The surface this binder covers is part greasy, part charged. A strand offers nonpolar side chains, a neighboring helix adds leucines and arginines, and the loop leading into that helix exposes backbone. The target is the ribosomal protein bS18-alanine N-acetyltransferase from Sinimarinibacterium sp. NLF-5-8, and the binder is a nanobody, which reaches it mainly through three loops, CDR1 to CDR3. Structures and binding effects alike are computed, not measured, and could be wrong.

Target sequence: MSEMQLEQVMAIESRASAFGWSIGNFQDCLRAQYGAWVVCAGARVVGYAVLRLAADEAELLNIGVDAAYRRRGIARLLMRHLLAIACAARTRQVLLEVRASNAPAQALYARFGFVQIGRRRDYYRAHDGREDALVLALTLKDH
Starting binder sequence: EVQLVESGGGVVQPGGSLRLSCVASRILSDEDFFAWYRQTPGNQRDWLATIGPGDATMYADSVKGRFTVSRDNAKNTVYLQMNSLRPEDTALYYCRDLDSGYWGQGTLVTVSS

Predicted starting complex, target first:
Amino acid sequence: MSEMQLEQVMAIESRASAFGWSIGNFQDCLRAQYGAWVVCAGARVVGYAVLRLAADEAELLNIGVDAAYRRRGIARLLMRHLLAIACAARTRQVLLEVRASNAPAQALYARFGFVQIGRRRDYYRAHDGREDALVLALTLKDH
Amino acid sequence: EVQLVESGGGVVQPGGSLRLSCVASRILSDEDFFAWYRQTPGNQRDWLATIGPGDATMYADSVKGRFTVSRDNAKNTVYLQMNSLRPEDTALYYCRDLDSGYWGQGTLVTVSS
Repeated sequence: MSEMQLEQVMAIESRASAFGWSIGNFQDCLRAQYGAWVVCAGARVVGYAVLRLAADEAELLNIGVDAAYRRRGIARLLMRHLLAIACAARTRQVLLEVRASNAPAQALYARFGFVQIGRRRDYYRAHDGREDALVLALTLKDH
Repeated sequence: EVQLVESGGGVVQPGGSLRLSCVASRILSDEDFFAWYRQTPGNQRDWLATIGPGDATMYADSVKGRFTVSRDNAKNTVYLQMNSLRPEDTALYYCRDLDSGYWGQGTLVTVSS
């Protein structure tokens, strides 16, 4: 992921959520040298992800797929890439937070073997106040 | 068990090109995930490129614009086209089946003046 791609990334992010990341959030991750990737179909950015590696843990900070490209394996490609990066870094687990209302994302993470390990009350902004986050984890096996 | 055999490595001058091939022992489909890595002595394997469903691709910044991953499912083969090669690209190159986690044996690329 590069600065030049952030316009396309933000077009996807802003369509997916009214309370999504700003361009500043992505820029901060790039400056911090977090793992940040894009998936392309030809020249078009169709998906992205941001991963932070810290000690023996990896944290999936953001993942998005263009609505027109959903259900075409782009999210699965991103998840497999992120898990391969986390394994190569010898992390023991991958952590993420997801809106309690986001059933499609929760179903995706469950297929990869993520399990709920916690809940953060009123963590996310919502139209009618705030919404809980589920904390999910996947334990990585040694390779 | 999946077997992967890389080929197409060799000695090339700076600015030159090589095409690596990775032949899989299984039938490939548009839903499969393959990646290319390289390794220099004393270092971890570095990810270079991934190809996934619908030929969607990802590239490491170090090779973007110079390397192209592709596949031919009819030949059970994944390719890495490497252009504008530099001495720093000298490494052992591996393909990996991301679904099974299996690695190939590697093919050596040497870029020397």

Numbering runs sequentially along each chain, not by an antibody scheme. On the target, W37, V39, A41 and V46 belong to the strands, R72 and G73 to the loop, and R76, L77, R80 and H81 to the helix. In the starting binder, E31 forms a salt bridge with the target's R76, and D99 forms one with R80. F33 lies against R76, L77 and R80, while M58 and the framework residue W47 cover W37 and H81. Each mutant is built on the current lead and replaces it only if it is a better predicted binder.

## Trial 1: F33Y

Q: In CDR1, what does F33Y do, adding a hydroxyl to an aromatic ring?

A: The mutant is a better predicted binder and becomes the current lead. Y33 still lies against the target's R76, L77 and R80, and its side chain now hydrogen-bonds to the backbone of G73. Binder T50 also gains contact with L77, though E31 loses its salt bridge with R76. Probably the hydroxyl adds a polar contact without giving up the ring's packing.

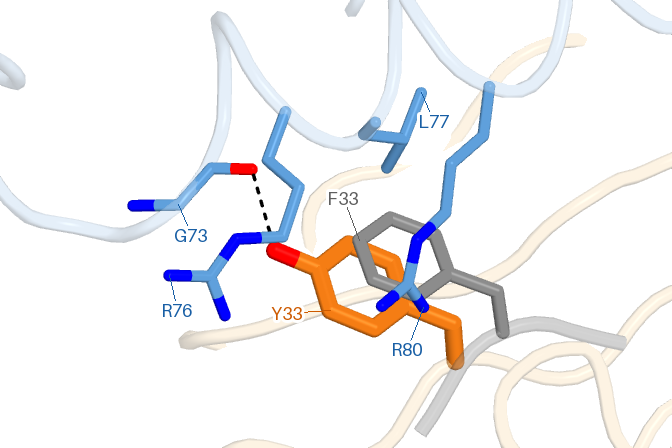
F33Y in close-up, old side chain gray and new one orange, with target residues G73, R76, L77 and R80 in blue. Throughout, dashed lines are the polar contacts of just the one model drawn; only those that persist from model to model count as bonds in the text.

## Trial 2: Y33V/A56F/S100T

Q: What follows when CDR1 gets a smaller side chain, CDR2 a much larger one, and CDR3 S100T?

A: This mutant is predicted to improve binding, so all three changes carry forward. V33 gives up the hydrogen bond to the target's G73 but still touches L77 and R80. At 56, alanine had only faint contacts; F56 spreads over V39, A41, V46, Y69, R72 and I74. Position 100 has no steady contact either way. Elsewhere, D99 adds a salt bridge with R76, and binder K64 loses a hydrogen bond to Q5. The large nonpolar surface of F56 is a likely contributor, but the trial cannot separate the three changes.

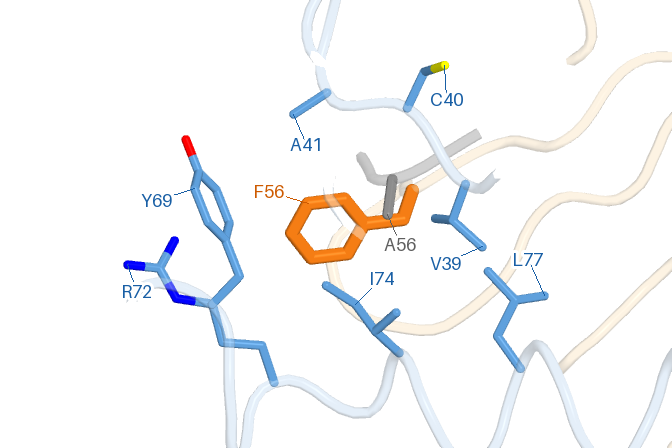
A56F in close-up, with target residues V39, C40, A41, Y69, R72, I74 and L77.

## Trial 3: V33S/T50P/L98N

Q: Two nonpolar side chains become polar, V33S and L98N, while T50P alters CDR2. How does the mutant compare?

A: It is a much poorer predicted binder, and the current lead stays. S33 and N98 keep only slight contact where V33 met the target's L77 and R80 and L98 met R80 and A84. P50 also loses most of its hold on L77, and D99 loses its salt bridge with R76. Less nonpolar surface against the helix may explain part of this, with no way to divide the blame.

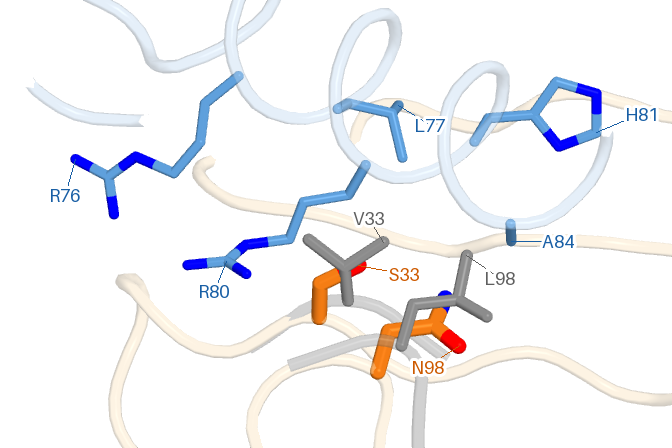
V33S and L98N in close-up, with target residues R76, L77, R80, H81 and A84.

## Trial 4: F34L/G52N

Q: F34L is in CDR1, and G52N gives CDR2 a side chain where it had none. What is the effect?

A: The mutant is expected to be a stronger binder and takes over as the current lead. Where G52 had only faint contact with the target's L77, the N52 side chain hydrogen-bonds to the backbone of R72 and rests on L77. E31 regains its salt bridge with R76, while P53 loses G73 and F56 loses V39. Position 34 has no steady contact before or after, so the polar reach of N52 is the likelier source of the gain.

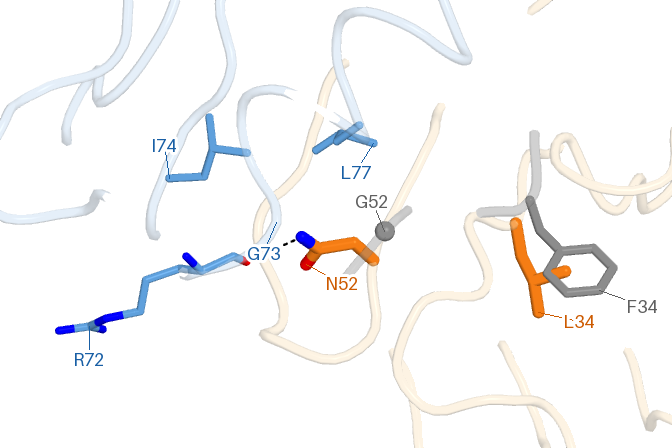
G52N and F34L in close-up, with target residues R72, G73, I74 and L77.

## Trial 5: M58V/L98E/D99V

Q: M58V trims a long CDR2 side chain, and in CDR3 L98E adds an acid while D99V removes one. What happens?

A: Binding is predicted to be badly impaired, and the current lead stands. The modelled pose itself shifts. M58 covered the target's W37, V39, L77, L78 and H81; V58 meets only A41. E98 makes a backbone hydrogen bond to Q5, and V99 moves to M1 and S2, so the salt bridges from D99 to R76 and R80 are gone. Losing both broad nonpolar cover and a negative charge facing arginines may contribute.

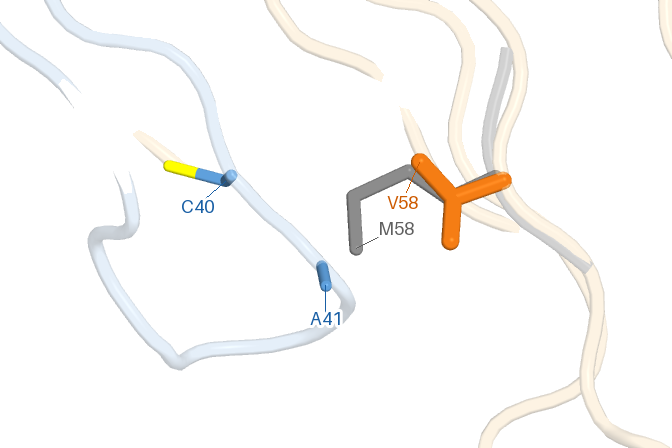
M58V in close-up, the old binder laid onto the new pose, with target residues C40 and A41.

## Trial 6: G54E

Q: G54 in CDR2 has no steady contact. What does an acid there do?

A: Predicted binding is about the same, so the change is not kept. E54 does reach the target's R72, touching it and forming a salt bridge. The contacts do not explain why this brings no gain.

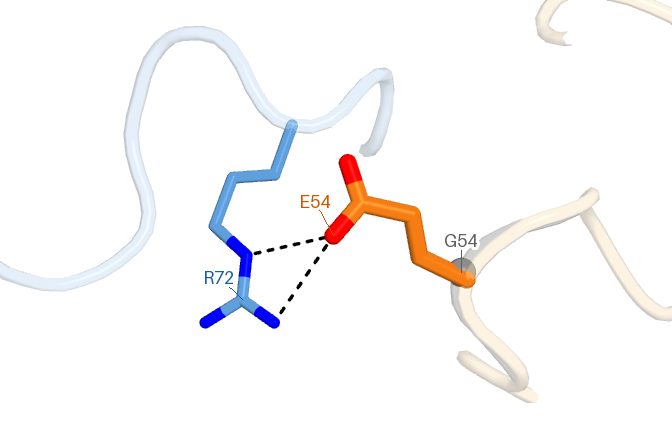
G54E in close-up, with target residue R72.

## Trial 7: I51L/N52K/L98F

Q: How does the mutant fare with I51L and N52K in CDR2 and L98F in CDR3?

A: It is a poorer predicted binder, and the current lead remains. K52 keeps the side-chain hydrogen bond to the backbone of the target's R72 and touches G73 and L77. F98 still lies on R80 and adds a backbone hydrogen bond to it. L51 loses a faint touch on L77. However, E31 loses its backbone hydrogen bond to R76, and D99 its salt bridge there. One possible factor is the positive charge of K52 so close to R72.

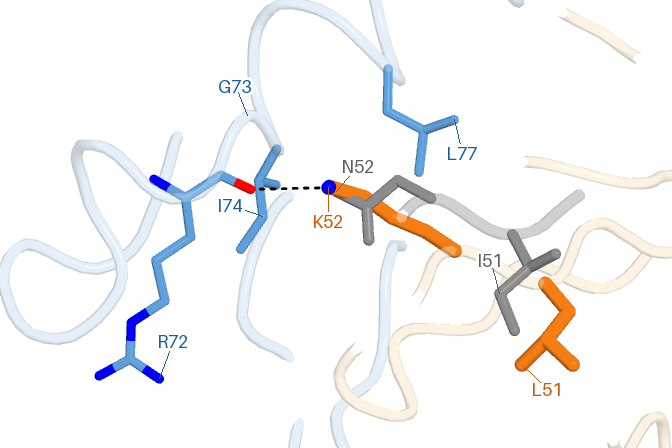
N52K and I51L in close-up, with target residues R72, G73, I74 and L77.

## Trial 8: D32K/N52H/F56L

Q: D32K reverses a charge in CDR1, while N52H and F56L alter CDR2. What is the result?

A: The mutant is expected to be a far weaker binder and is set aside. H52 still touches the target's L77 but loses the hydrogen bond to R72. L56 keeps A41 and I74 and gains V39, yet loses V46, Y69 and R72. K32 gives up a faint contact with R76, and V33 and L98 lose contacts with the helix. The smaller, non-aromatic L56 may cover the patch less well, but the changes came together.

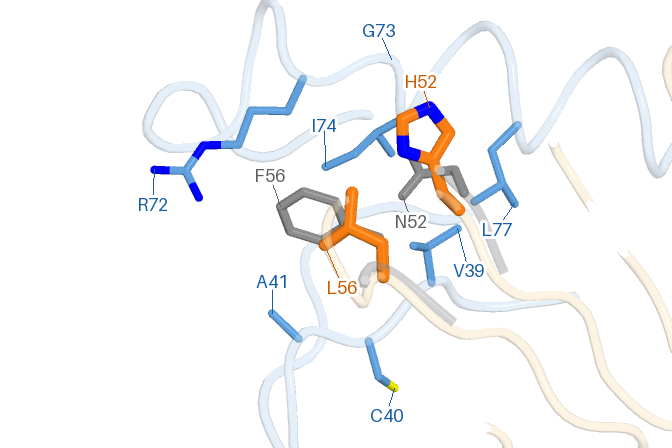
F56L and N52H in close-up, with target residues V39, C40, A41, R72, G73, I74 and L77.

## Trial 9: D32E/P53S

Q: D32E keeps its charge in CDR1, and P53S makes CDR2 more polar. Does either matter?

A: Together they leave predicted binding essentially unchanged, and the current lead is retained. D32 only grazed the target's R76 and E32 has no steady contact; position 53 has none before or after. With so little at stake in the interface, a flat result is unsurprising.

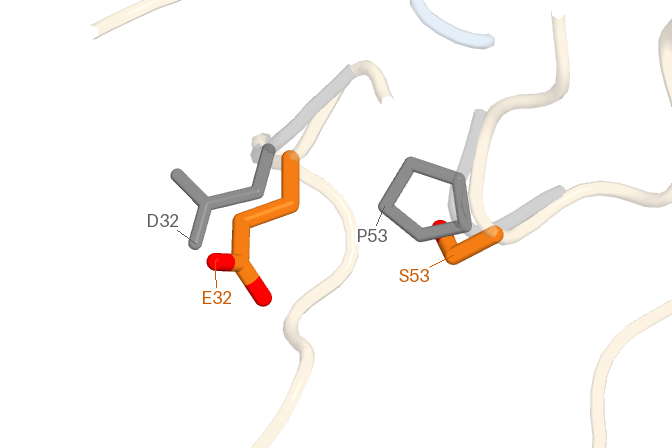
D32E and P53S in close-up, with no target residue near enough to be drawn.

## Trial 10: F56E

Q: What if F56 alone becomes an acid?

A: This mutant is a much poorer predicted binder, so F56 stays. The model settles on no reliable pose, leaving no new contacts to compare. F56 had covered the target's A41, V46, Y69, R72 and I74. A charged side chain probably suits that largely nonpolar patch badly, even with R72 at its edge.

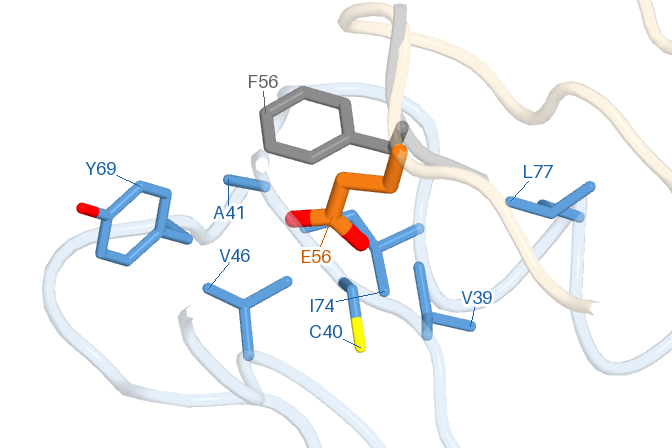
F56E in close-up, laid onto the earlier design's pose, with target residues V39, C40, A41, V46, Y69, I74 and L77.

## Trial 11: N52D

Q: N52D barely alters size but adds a negative charge. What does it do?

A: It is predicted to impair binding, and the current lead holds. D52 still rests on the target's L77 but loses the hydrogen bond to the backbone of R72. E31 and D99 also lose their salt bridges with R76, and L98 its contact with R80. The missing hydrogen bond is a plausible cost, one the added charge does not repay.

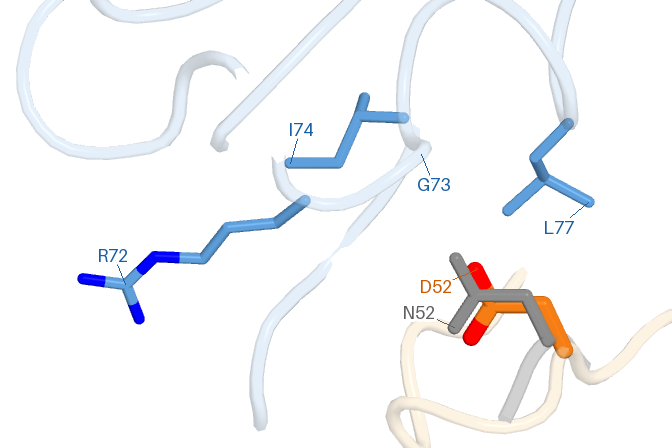
N52D in close-up, with target residues R72, G73, I74 and L77.

## Trial 12: N52L

Q: And if N52 becomes nonpolar, as N52L?

A: The mutant is a far poorer predicted binder and is dropped. L52 turns to the target's V39, losing both L77 and the hydrogen bond to R72. E31 loses its backbone hydrogen bond and its salt bridge with R76. New contacts from P53, F56 and D61 do not make up for this. Leucine cannot replace the polar contact of N52, which probably matters here.

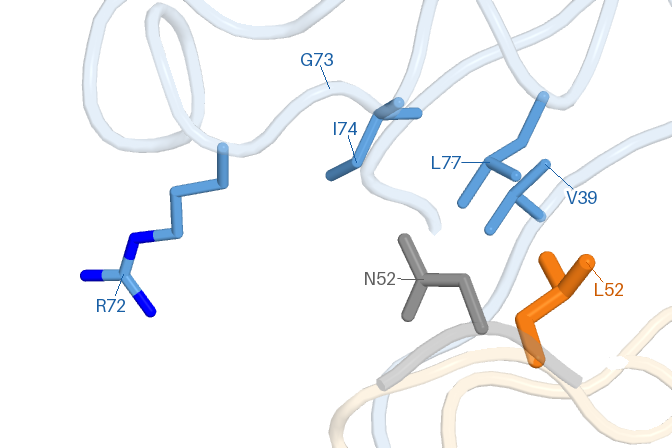
N52L in close-up, with target residues V39, R72, G73, I74 and L77.

## Trial 13: F56W/R96K/L98G

Q: F56W enlarges the aromatic in CDR2, while R96K and L98G alter CDR3. How does this compare?

A: Predicted binding is much weaker, and the current lead survives. W56 keeps every target contact of F56 and adds V39. But G98 no longer touches R80, K96 loses a faint contact with A84, E31 loses both its bonds to R76, and N52 loses R72. Removing the nonpolar L98 side chain may hurt, though no change is isolated.

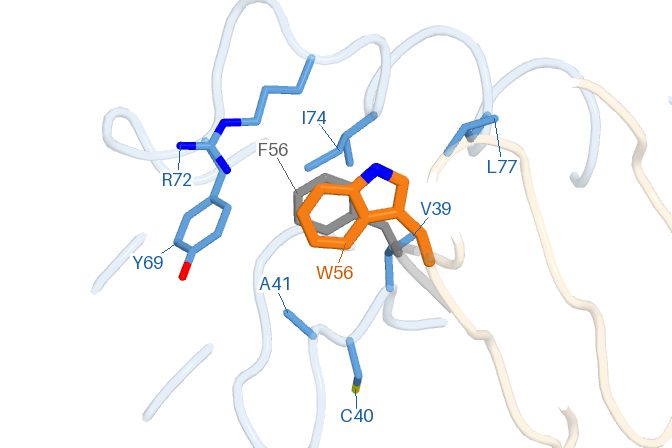
F56W in close-up, with target residues V39, C40, A41, Y69, R72, I74 and L77.

## Trial 14: D32Y/F56N/D99E

Q: What do D32Y in CDR1, F56N in CDR2 and D99E in CDR3 do together?

A: They make a far poorer predicted binder, and none is kept. No reliable pose emerges, so new contacts cannot be read. Polar N56 in place of an aromatic on a nonpolar patch is a reasonable suspect, but not an isolated one.

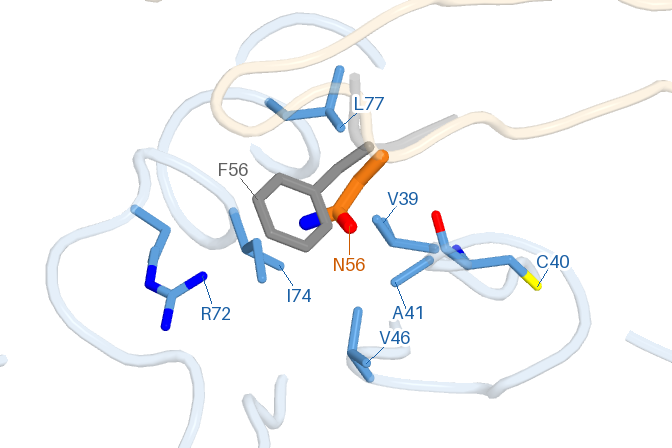
F56N in close-up, laid onto the earlier design's pose, with target residues V39, C40, A41, V46, R72, I74 and L77.

## Trial 15: D55E/D99T

Q: D55E keeps its charge, while D99T removes one. What is the effect?

A: Predicted binding is about level, so the current lead is unchanged. E55, like D55, only grazes the target's C40. T99 loses the salt bridges with R76 and R80, keeping a faint touch on R80, and E31 loses its backbone hydrogen bond to R76. The contacts do not explain why these losses cost so little.

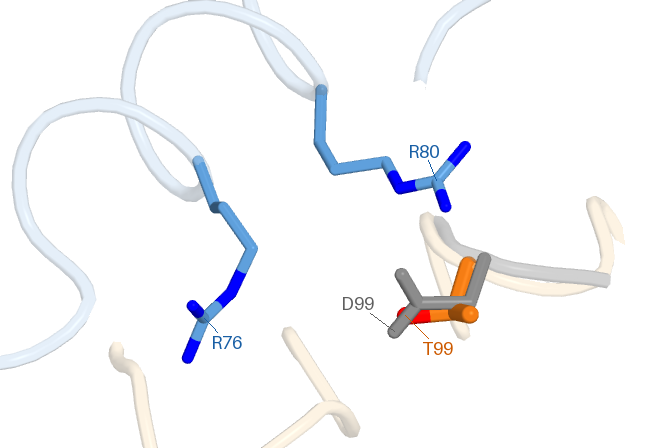
D99T in close-up, with target residues R76 and R80.

## What this target wants from a binder

Q: Which design finishes best?

A: The mutant from trial 4, carrying F33V/F34L/G52N/A56F/S100T relative to the start, is predicted to bind far better than the starting design.

Final binder sequence: EVQLVESGGGVVQPGGSLRLSCVASRILSDEDVLAWYRQTPGNQRDWLATINPGDFTMYADSVKGRFTVSRDNAKNTVYLQMNSLRPEDTALYYCRDLDTGYWGQGTLVTVSS

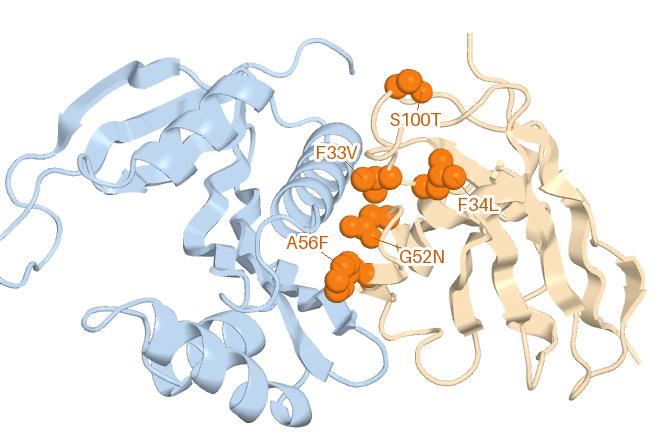
The whole final complex, target pale blue and binder pale orange, with side chains that differ from the start as orange spheres.

Q: What do the predictions favor?

A: At 56, they favor a phenylalanine over the target's A41, V46, Y69, R72 and I74. Glutamate alone is much worse there; leucine, asparagine and tryptophan fail only in company. At 52, they favor asparagine, bonded to the backbone of R72 and resting on L77. Aspartate and leucine each fall short alone, and lysine and histidine do so in combinations.

Against the helix, position 33 accepts phenylalanine, tyrosine or valine, while serine appears only in a poor combination. Leucine at 98 and methionine at 58 look worth keeping, though their replacements were never tested alone. Acids at 31 and 99 suit the target's R76 and R80, but D99T, paired with D55E, costs little, so the charge at 99 may not be essential.

Avoid a charge at 56 and the loss of asparagine at 52. Expect little from G54E, or from the pair D32E/P53S. A new contact, even a salt bridge, is no guarantee of stronger predicted binding.